# Reshaping a nanobody against a VOC domain-containing protein

A glycine sits just past the end of a helix in the target, a VOC domain-containing protein from an unclassified Pseudoalteromonas. With no side chain, it leaves its backbone open to a partner, here a nanobody of 125 residues. All structures and outcomes below are computed predictions, unverified by measurement.

Target: MIYLTLNSNNFKETKEFYCTTLSLFKAQSDTRLICLAGELILDLDGSCPCAEFGIHIGDKQITILKTLEKTGVVYSFEINIAGDFLELIDPSGNKVGIWAHGGSIK

Starting nanobody: DVQLVESGGGLVQPGGSLRLSCAASGRTSSIAAMGWFRQAPGKAREFVVAIYSSGGTYDAVSLEGRFTISRDNAKNTVYLQINSLRPEDTAVYYCASSLPGRGYYARYSESYDYWGQGTLVTVSS

Predicted complex (target, then binder):
């Protein structure tokens, strides 16, 4: 089991981002999020520095780009030989990278 | 670095229309989103609309769809079409660009790395 503590100055919005917008986590509590695809736990803490982290989701399909646009979220998305790469800042200022096999992020 | 130059501002009558331009140069391939903001005299800077590299757009609900953003990729230029102009639309209009990793919401000025100098739009009867 891997635990990562993320800065969170807005627990509700940050939880909604990881659990609903990304749909890659489920909430165990208002401050603890469990990865749906692996042994990763995110603990939200309003007093820690912002983190930078990445997740490789392999062939898992996620459809999120239009949702990010419709909700006004800034993101960058690149397709290259290594696959799909989605990069953004979460609502609390943590830098998040999502790597996937080509065609997996839409 | 990205350089942004706005143009197209001027004096217009209420009910009129105006099209602003924002020419981007430099490292434009890294831009995640471009946006328009405005600042009326004595007011805080206000979000108007943004466009993503995909062509998707996000606009401020309070502006009732009177502001339309578009992009000409061949010219690296973003346009703001303003219709049914009202005196309260009088402001300096700023173009901004966001690189990856700056901020979460396109509506916040803190999400943008580079800014133009602005172009004045005056709506008077």
């Amino acid at each position: 089991m891997i635990y990562l503590t993320l800065n969170s100055n807005n627990f509700k919005e940050t939880k909604e981002f990881y659990c609903t917008t990304l749909s890659l986590f489920k909430a165990q509590s208002d401050t603890r999020l469990i990865c749906l695809a692996g042994e990763l736990i995110l603990d939200l803490d309003g007093s820690c520095p912002c983190a930078e982290f990445g997740i490789h989701i392999g062939d898992k399909q996620i459809t999120i780009l239009k949702t990010l646009e419709k909700t006004g979220v800034v993101y960058s998305f690149e397709i290259n030989i290594a696959g799909d790469f989605l990069e953004l800042i979460d609502p609390s200022g943590n830098k998040v990278g999502i790597w996937a096999h080509g065609g997996s992020i839409k | 670095d990205v350089q942004l130059v706005e143009s197209g501002g001027g004096l217009v009558q209420p009910g009129g229309s105006l099209r602003l331009s924002c020419a981007a140069s430099g490292r434009t391939s890294s831009i995640a989103a471009m946006g328009w903001f405005r600042q009326a005299p004595g007011k805080a800077r206000e979000f108007v609309v943004a466009i993503y590299s995909s062509g998707g757009t996000y606009d401020a609900v309070s502006l009732e769809g009177r502001f339309t953003i578009s992009r000409d990729n061949a010219k690296n230029t973003v346009y703001l079409q303003i219709n049914s102009l009202r005196p309260e639309d009088t402001a300096v209009y700023y173009c901004a660009s966001s690189l990856p990793g700056r901020g979460y919401y396109a509506r916040y000025s803190e999400s943008y790395d580079y800014w133009g100098q602005g172009t004045l739009v005056t709506v008077s009867s």

Numbering runs sequentially along each chain. The glycine is target Gly72, in a loop that continues to Tyr75. From the binder's CDR2, Tyr52, Ser54 and Tyr58 meet this loop and the preceding helix. From CDR3, Tyr104 and Ala106 form backbone hydrogen bonds with the loop, while Tyr105 reaches target Glu13 and Pro100 rests on target Ser76.

## Round 1: Tyr52Glu and Tyr105Arg

Tyr52Glu with Tyr105Arg greatly weakens predicted binding. In the starting design, binder Tyr52 lies against target Glu69, Val73 and Tyr75, and binder Tyr105 hydrogen-bonds to target Glu13. The variant cannot be placed reliably. Trading a ring for a negative charge beside target Glu69 is a plausible cause, but either mutation could be responsible.

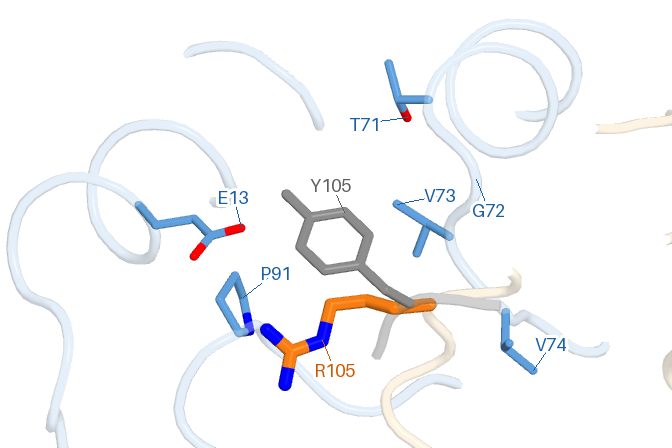
Tyr105Arg is overlaid on the earlier pose near target Glu13 and Val73, with the old side chain gray, the new one orange and target residues blue. Throughout, dashed lines are the polar contacts of just the one model drawn; the text goes by what most predictions agree on, which may be fewer bonds.

## Round 2: Ala106Leu

The verdict on Ala106Leu is improved binding in the model. Leucine keeps alanine's backbone hydrogen bond with target Gly72 and adds packing against Gly72 and Val74, probably covering nonpolar surface that a methyl group cannot reach. Binder Tyr52 also gains a hydrogen bond to the backbone of target Leu68, while binder Tyr105 stops packing against target Glu13. This design becomes the running best.

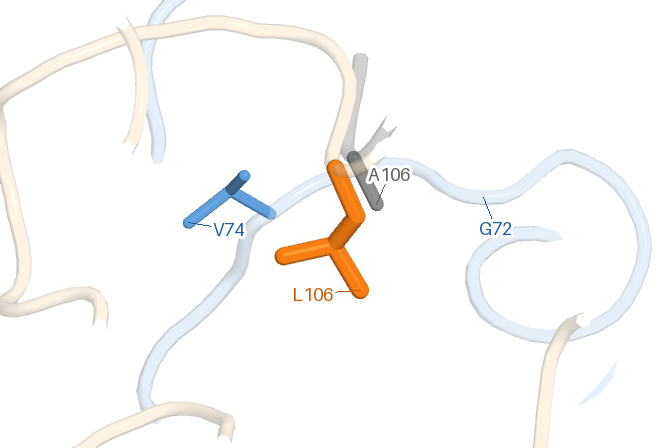
Ala106Leu is shown beside target Gly72 and Val74.

## Round 3: Tyr105Thr

After Tyr105Thr, the binder is expected to hold the target about as tightly as the running best does. Tyrosine's hydrogen bond to target Glu13 and contact with Val73 give way to a hydrogen bond with the Gly72 backbone. The exchange appears roughly even, and the tyrosine stays.

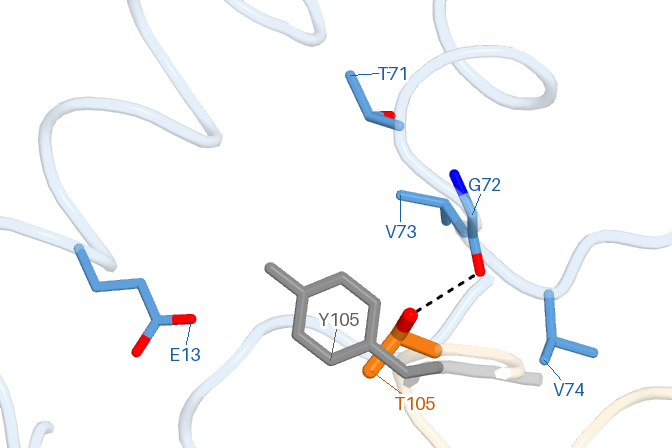
Tyr105Thr is shown with target Glu13, Gly72 and Val73.

## Round 4: Gly56Ser, Tyr58Arg and Gly103Ser

Together, Gly56Ser, Tyr58Arg and Gly103Ser sharply weaken computed binding. Binder Tyr58 normally covers target Lys70, Thr71 and Gly72, whereas both glycines only graze the target. No dependable pose emerges, and the set is dropped. Arginine may be repelled by target Lys70, or the serines may disturb turns that need glycine's flexibility.

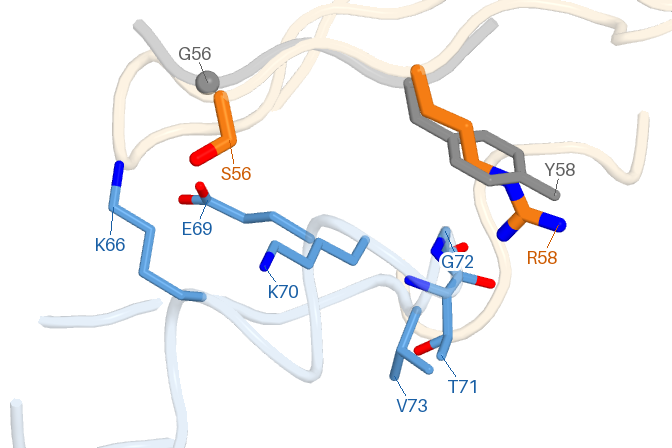
Tyr58Arg and Gly56Ser are overlaid on the earlier pose near target Glu69, Lys70 and Thr71.

## Round 5: Tyr104Asp

The prediction for Tyr104Asp is greatly reduced binding. Binder Tyr104 nestles among target Phe17, Val73, Asp90 and Pro91, its backbone bonded to that of Val74. The variant has no convincing pose and is discarded. Aspartate probably fails because it removes a broad ring from a mostly nonpolar patch and puts a like charge near target Asp90.

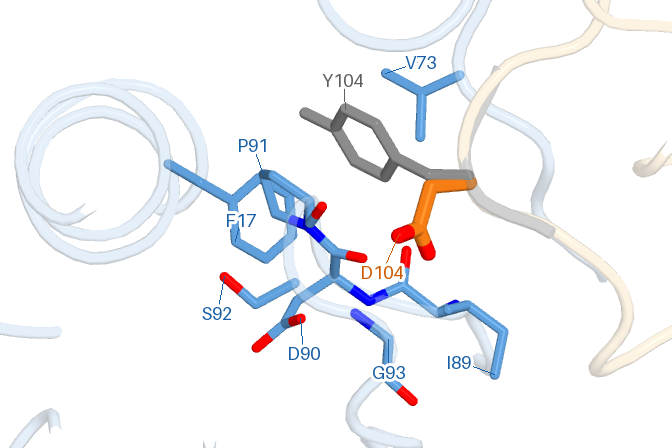
Tyr104Asp is overlaid on the earlier pose among target Phe17, Val73, Asp90 and Pro91.

## Round 6: Ala32Leu and Pro100Arg

After Ala32Leu and Pro100Arg, the modelled binder holds on more loosely than the running best does. In CDR1, leucine turns a faint contact with target Tyr75 into packing against Val74 and Tyr75. Arginine gives up proline's contact with target Ser76 and only brushes Tyr75.

Elsewhere, binder Tyr52 loses its bond to target Leu68 and its packing against Val73, and binder Tyr104 leaves target Phe17. These losses may outweigh the local gain, and the pair is set aside.

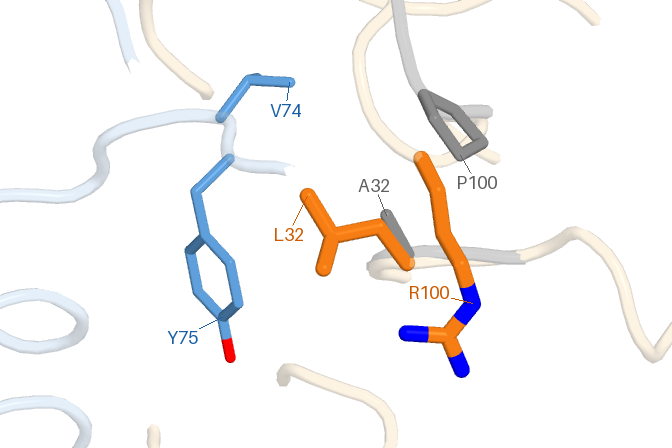
Ala32Leu and Pro100Arg are shown near target Val74 and Tyr75, with the old binder overlaid on the new pose.

## Round 7: Leu99Asp, Gly101Ser and Leu106His

Combining Leu99Asp, Gly101Ser and Leu106His severely weakens predicted binding. Binder Leu99 and Gly101 only skim target Val74 and Ile89, respectively, but binder Leu106 sits against Gly72 and Val74 of the target. More polar side chains may suit this surface poorly, though no reliable pose is available to show it. None is kept.

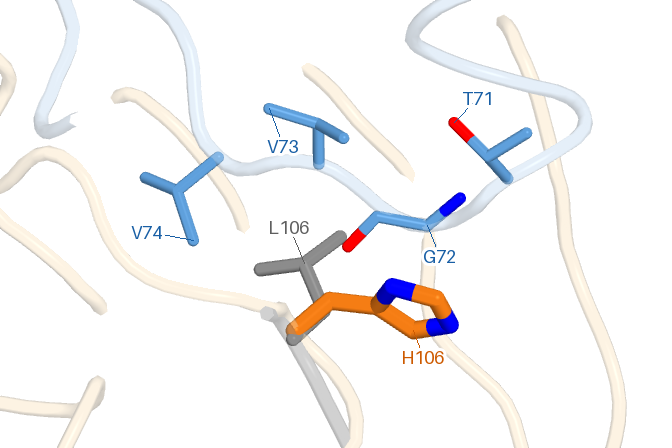
Leu106His is overlaid on the earlier pose beside target Gly72 and Val74.

## Round 8: Ser53Arg and Tyr105Thr

The computed verdict on Ser53Arg with Tyr105Thr is improved binding. Threonine again gives up target Glu13 and Val73, this time resting against Gly72. Because Tyr105Thr alone is neutral in round 3, the gain points to Ser53Arg, at least alongside threonine. Neither serine nor arginine there touches the target steadily, so the contacts do not explain it. Both mutations enter the running best.

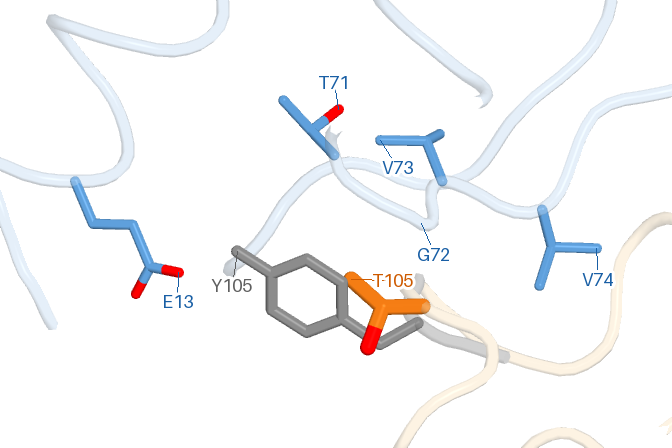
Tyr105Thr is shown near target Glu13, Gly72 and Val73.

## Round 9: Thr57His, Leu106Tyr and Arg107Gln

After Thr57His, Leu106Tyr and Arg107Gln, the predicted grip is far looser than that of the running best. Beforehand, binder Thr57 grazes target Glu69, and binder Arg107 grazes target Glu13 and Thr71. Tyrosine may be too bulky for leucine's place against target Val74, and glutamine may forfeit an attraction to Glu13. The variant's placement is uncertain, and it is dropped.

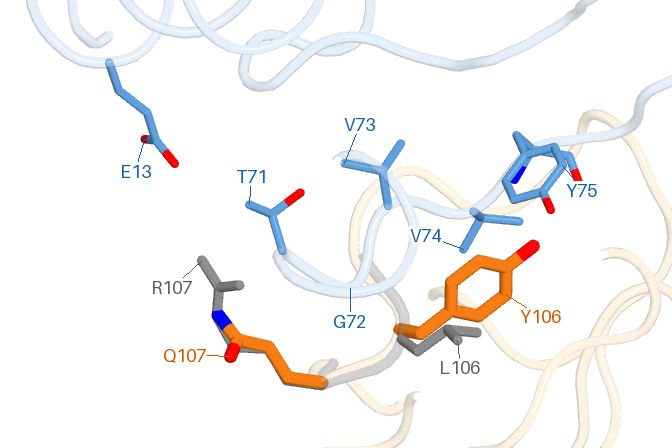
Leu106Tyr and Arg107Gln are overlaid on the earlier pose near target Glu13, Thr71 and Val74.

## Round 10: Ser98Asp, Gly101Asp and Thr105Ser

Ser98Asp, Gly101Asp and Thr105Ser together greatly weaken modelled binding. Binder Ser98 lightly touches target Val74, binder Gly101 skims target Ile89 and Lys95, and binder Thr105 rests on target Gly72. Carboxylates near nonpolar residues could be costly, as could losing threonine's methyl group. No trustworthy pose results, and the running best stands.

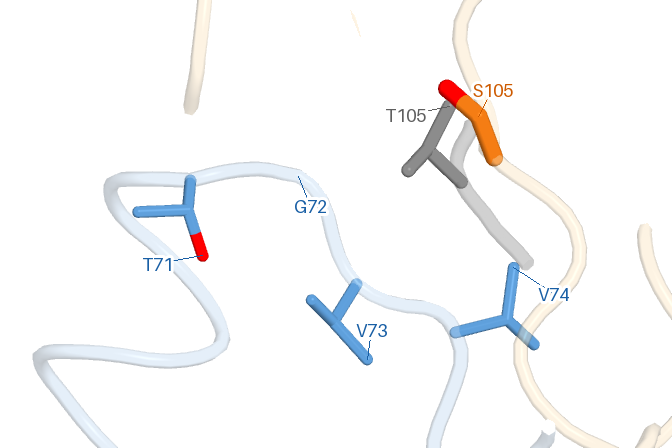
Thr105Ser is overlaid on the earlier pose along target Thr71 to Val74.

## Round 11: Tyr52Leu, Gly101Phe and Arg107Glu

The verdict on Tyr52Leu, Gly101Phe and Arg107Glu is a large predicted loss of binding. Binder Tyr52 hydrogen-bonds to the backbone of target Leu68 and Val73, which a leucine side chain cannot do. Phenylalanine may also crowd target Ile89, and glutamate may repel target Glu13. The variant lacks a credible pose and is rejected, with the causes unresolved.

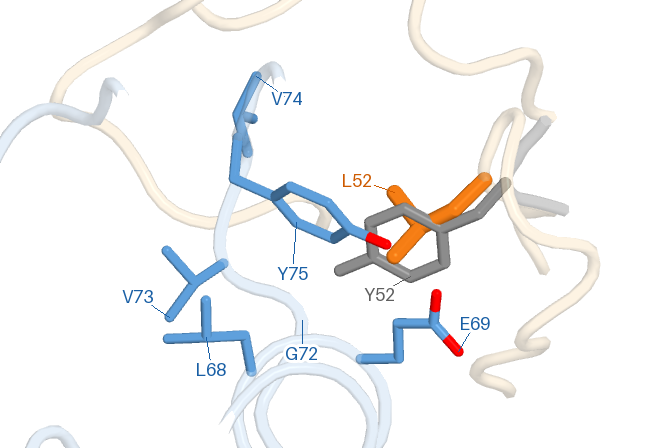
Tyr52Leu is overlaid on the earlier pose near target Leu68, Glu69, Val73 and Tyr75.

## Round 12: Leu106Ala

After Leu106Ala, the binder is expected to hold on far more loosely than the running best does. The reversion shortens the side chain that meets target Val74, and the complex can no longer be modelled with confidence. Since the starting design does dock with alanine, the current one seems to depend more on leucine, which stays.

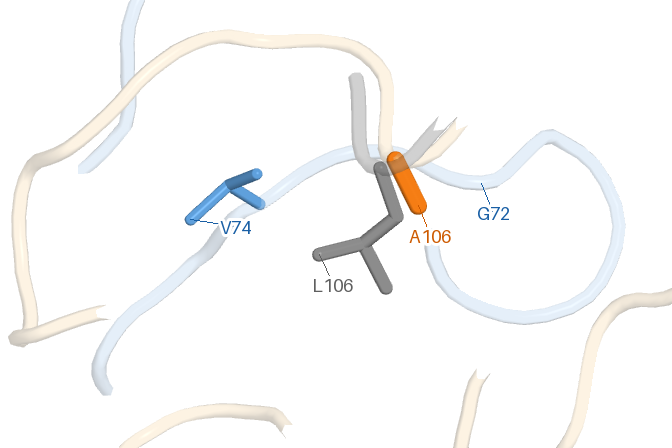
Leu106Ala is overlaid on the earlier pose beside target Gly72 and Val74.

## Round 13: Thr105Tyr and Leu106Ala

Thr105Tyr with Leu106Ala weakens predicted binding, though less drastically than Leu106Ala alone. Alanine keeps the backbone bond to target Gly72 but loses Val74, while tyrosine regains its hydrogen bond to target Glu13 and packs against Glu13 and Val73. Tyrosine thus appears to compensate partly for the missing leucine. The running best is unchanged.

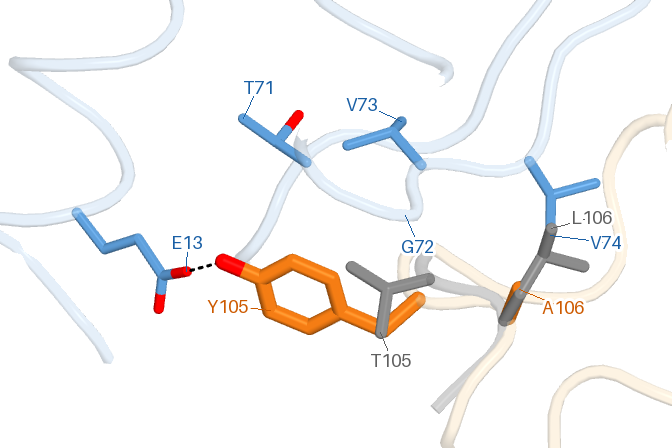
Thr105Tyr and Leu106Ala are shown with target Glu13, Gly72, Val73 and Val74.

## Round 14: Tyr52Phe, Gly101Phe and Gly103Arg

The prediction for Tyr52Phe, Gly101Phe and Gly103Arg is sharply reduced binding. Binder position 52 keeps its ring but loses the hydroxyl that can bond to the backbone of target Leu68 and Val73. Both binder glycines, close to target Ile89, acquire bulky side chains. Lost bonds or crowding could each explain the lack of a reliable pose, and nothing is retained.

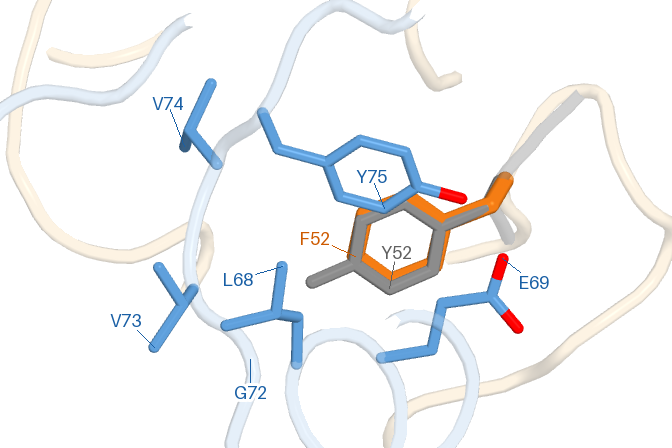
Tyr52Phe is shown with target Leu68, Glu69, Val73 and Tyr75.

## Round 15: Tyr104Ser and Leu106Asn

After Tyr104Ser and Leu106Asn, the computed hold is much looser than that of the running best. Small polar groups replace both the ring against target Phe17 and Pro91 and the leucine against target Val74. Backbone bonds remain chemically possible, yet no clear pose forms, suggesting that they need nonpolar packing around them. Both mutations are dropped.

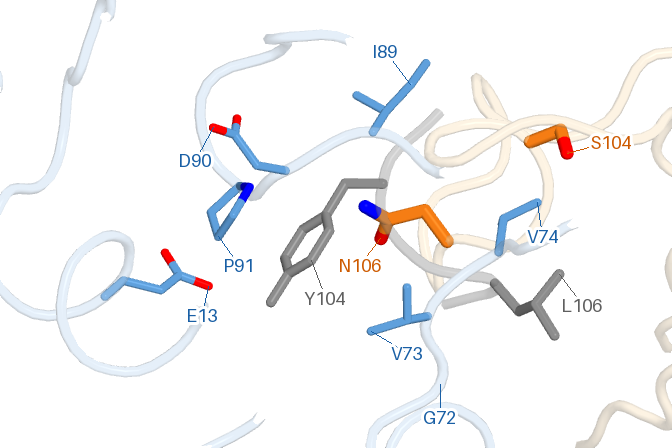
Tyr104Ser and Leu106Asn are overlaid on the earlier pose near target Gly72, Val74 and Pro91.

## Round 16: Ala32Leu, Pro100Arg and Tyr108Asp

Together, Ala32Leu, Pro100Arg and Tyr108Asp improve predicted binding, and all are kept. Binder Leu32 takes over the contact with target Ser76 that proline supplied. Binder Arg100 has no steady target contact, nor does position 108 before or after.

Unlike in round 6, binder Tyr52 and Tyr104 keep their contacts. The difference could come from Tyr108Asp or from the presence of Ser53Arg and Tyr105Thr, and the contacts alone do not account for the gain.

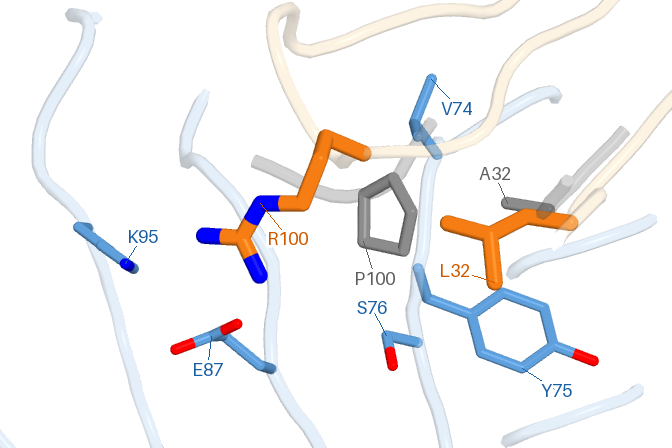
Ala32Leu and Pro100Arg are shown with target Tyr75, Ser76, Glu87 and Lys95.

## The resulting design

The best design overall comes from round 16 and carries Ala32Leu, Ser53Arg, Pro100Arg, Tyr105Thr, Ala106Leu and Tyr108Asp. It is predicted to bind far better than the starting nanobody, with moderate confidence in the interface.

Final nanobody: DVQLVESGGGLVQPGGSLRLSCAASGRTSSILAMGWFRQAPGKAREFVVAIYRSGGTYDAVSLEGRFTISRDNAKNTVYLQINSLRPEDTAVYYCASSLRGRGYTLRDSESYDYWGQGTLVTVSS

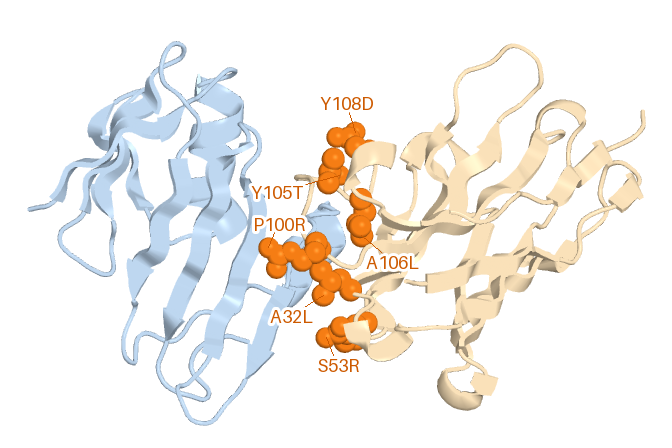
The whole final complex shows the target in pale blue and the binder in pale orange, with side chains that differ from the start as orange spheres.

## What this target wants from a binder

The predictions favor backbone pairing with target Gly72 and Val74, supported by nonpolar side chains. The clearest evidence is for binder Tyr104, whose ring lies against target Phe17, Val73 and Pro91, and binder Leu106, which reaches target Val74. With that leucine present, binder position 105 accepts tyrosine or threonine.

In CDR2, the favored designs keep Tyr52 bonded to the target backbone, Ser54 bonded to target Glu69, and Tyr58 across the helix end. This evidence is less direct, because the tyrosines change only in combinations and Ser54 never changes. Binder Arg53 and the group of Leu32, Arg100 and Asp108 are also favored, for unclear reasons.

The predictions argue against aspartate at binder position 104 and alanine at 106. More tentatively, they discourage polar or aromatic replacements for binder Leu106 and larger residues at binder Gly101 and Gly103, all of which appear only in combinations that fare poorly.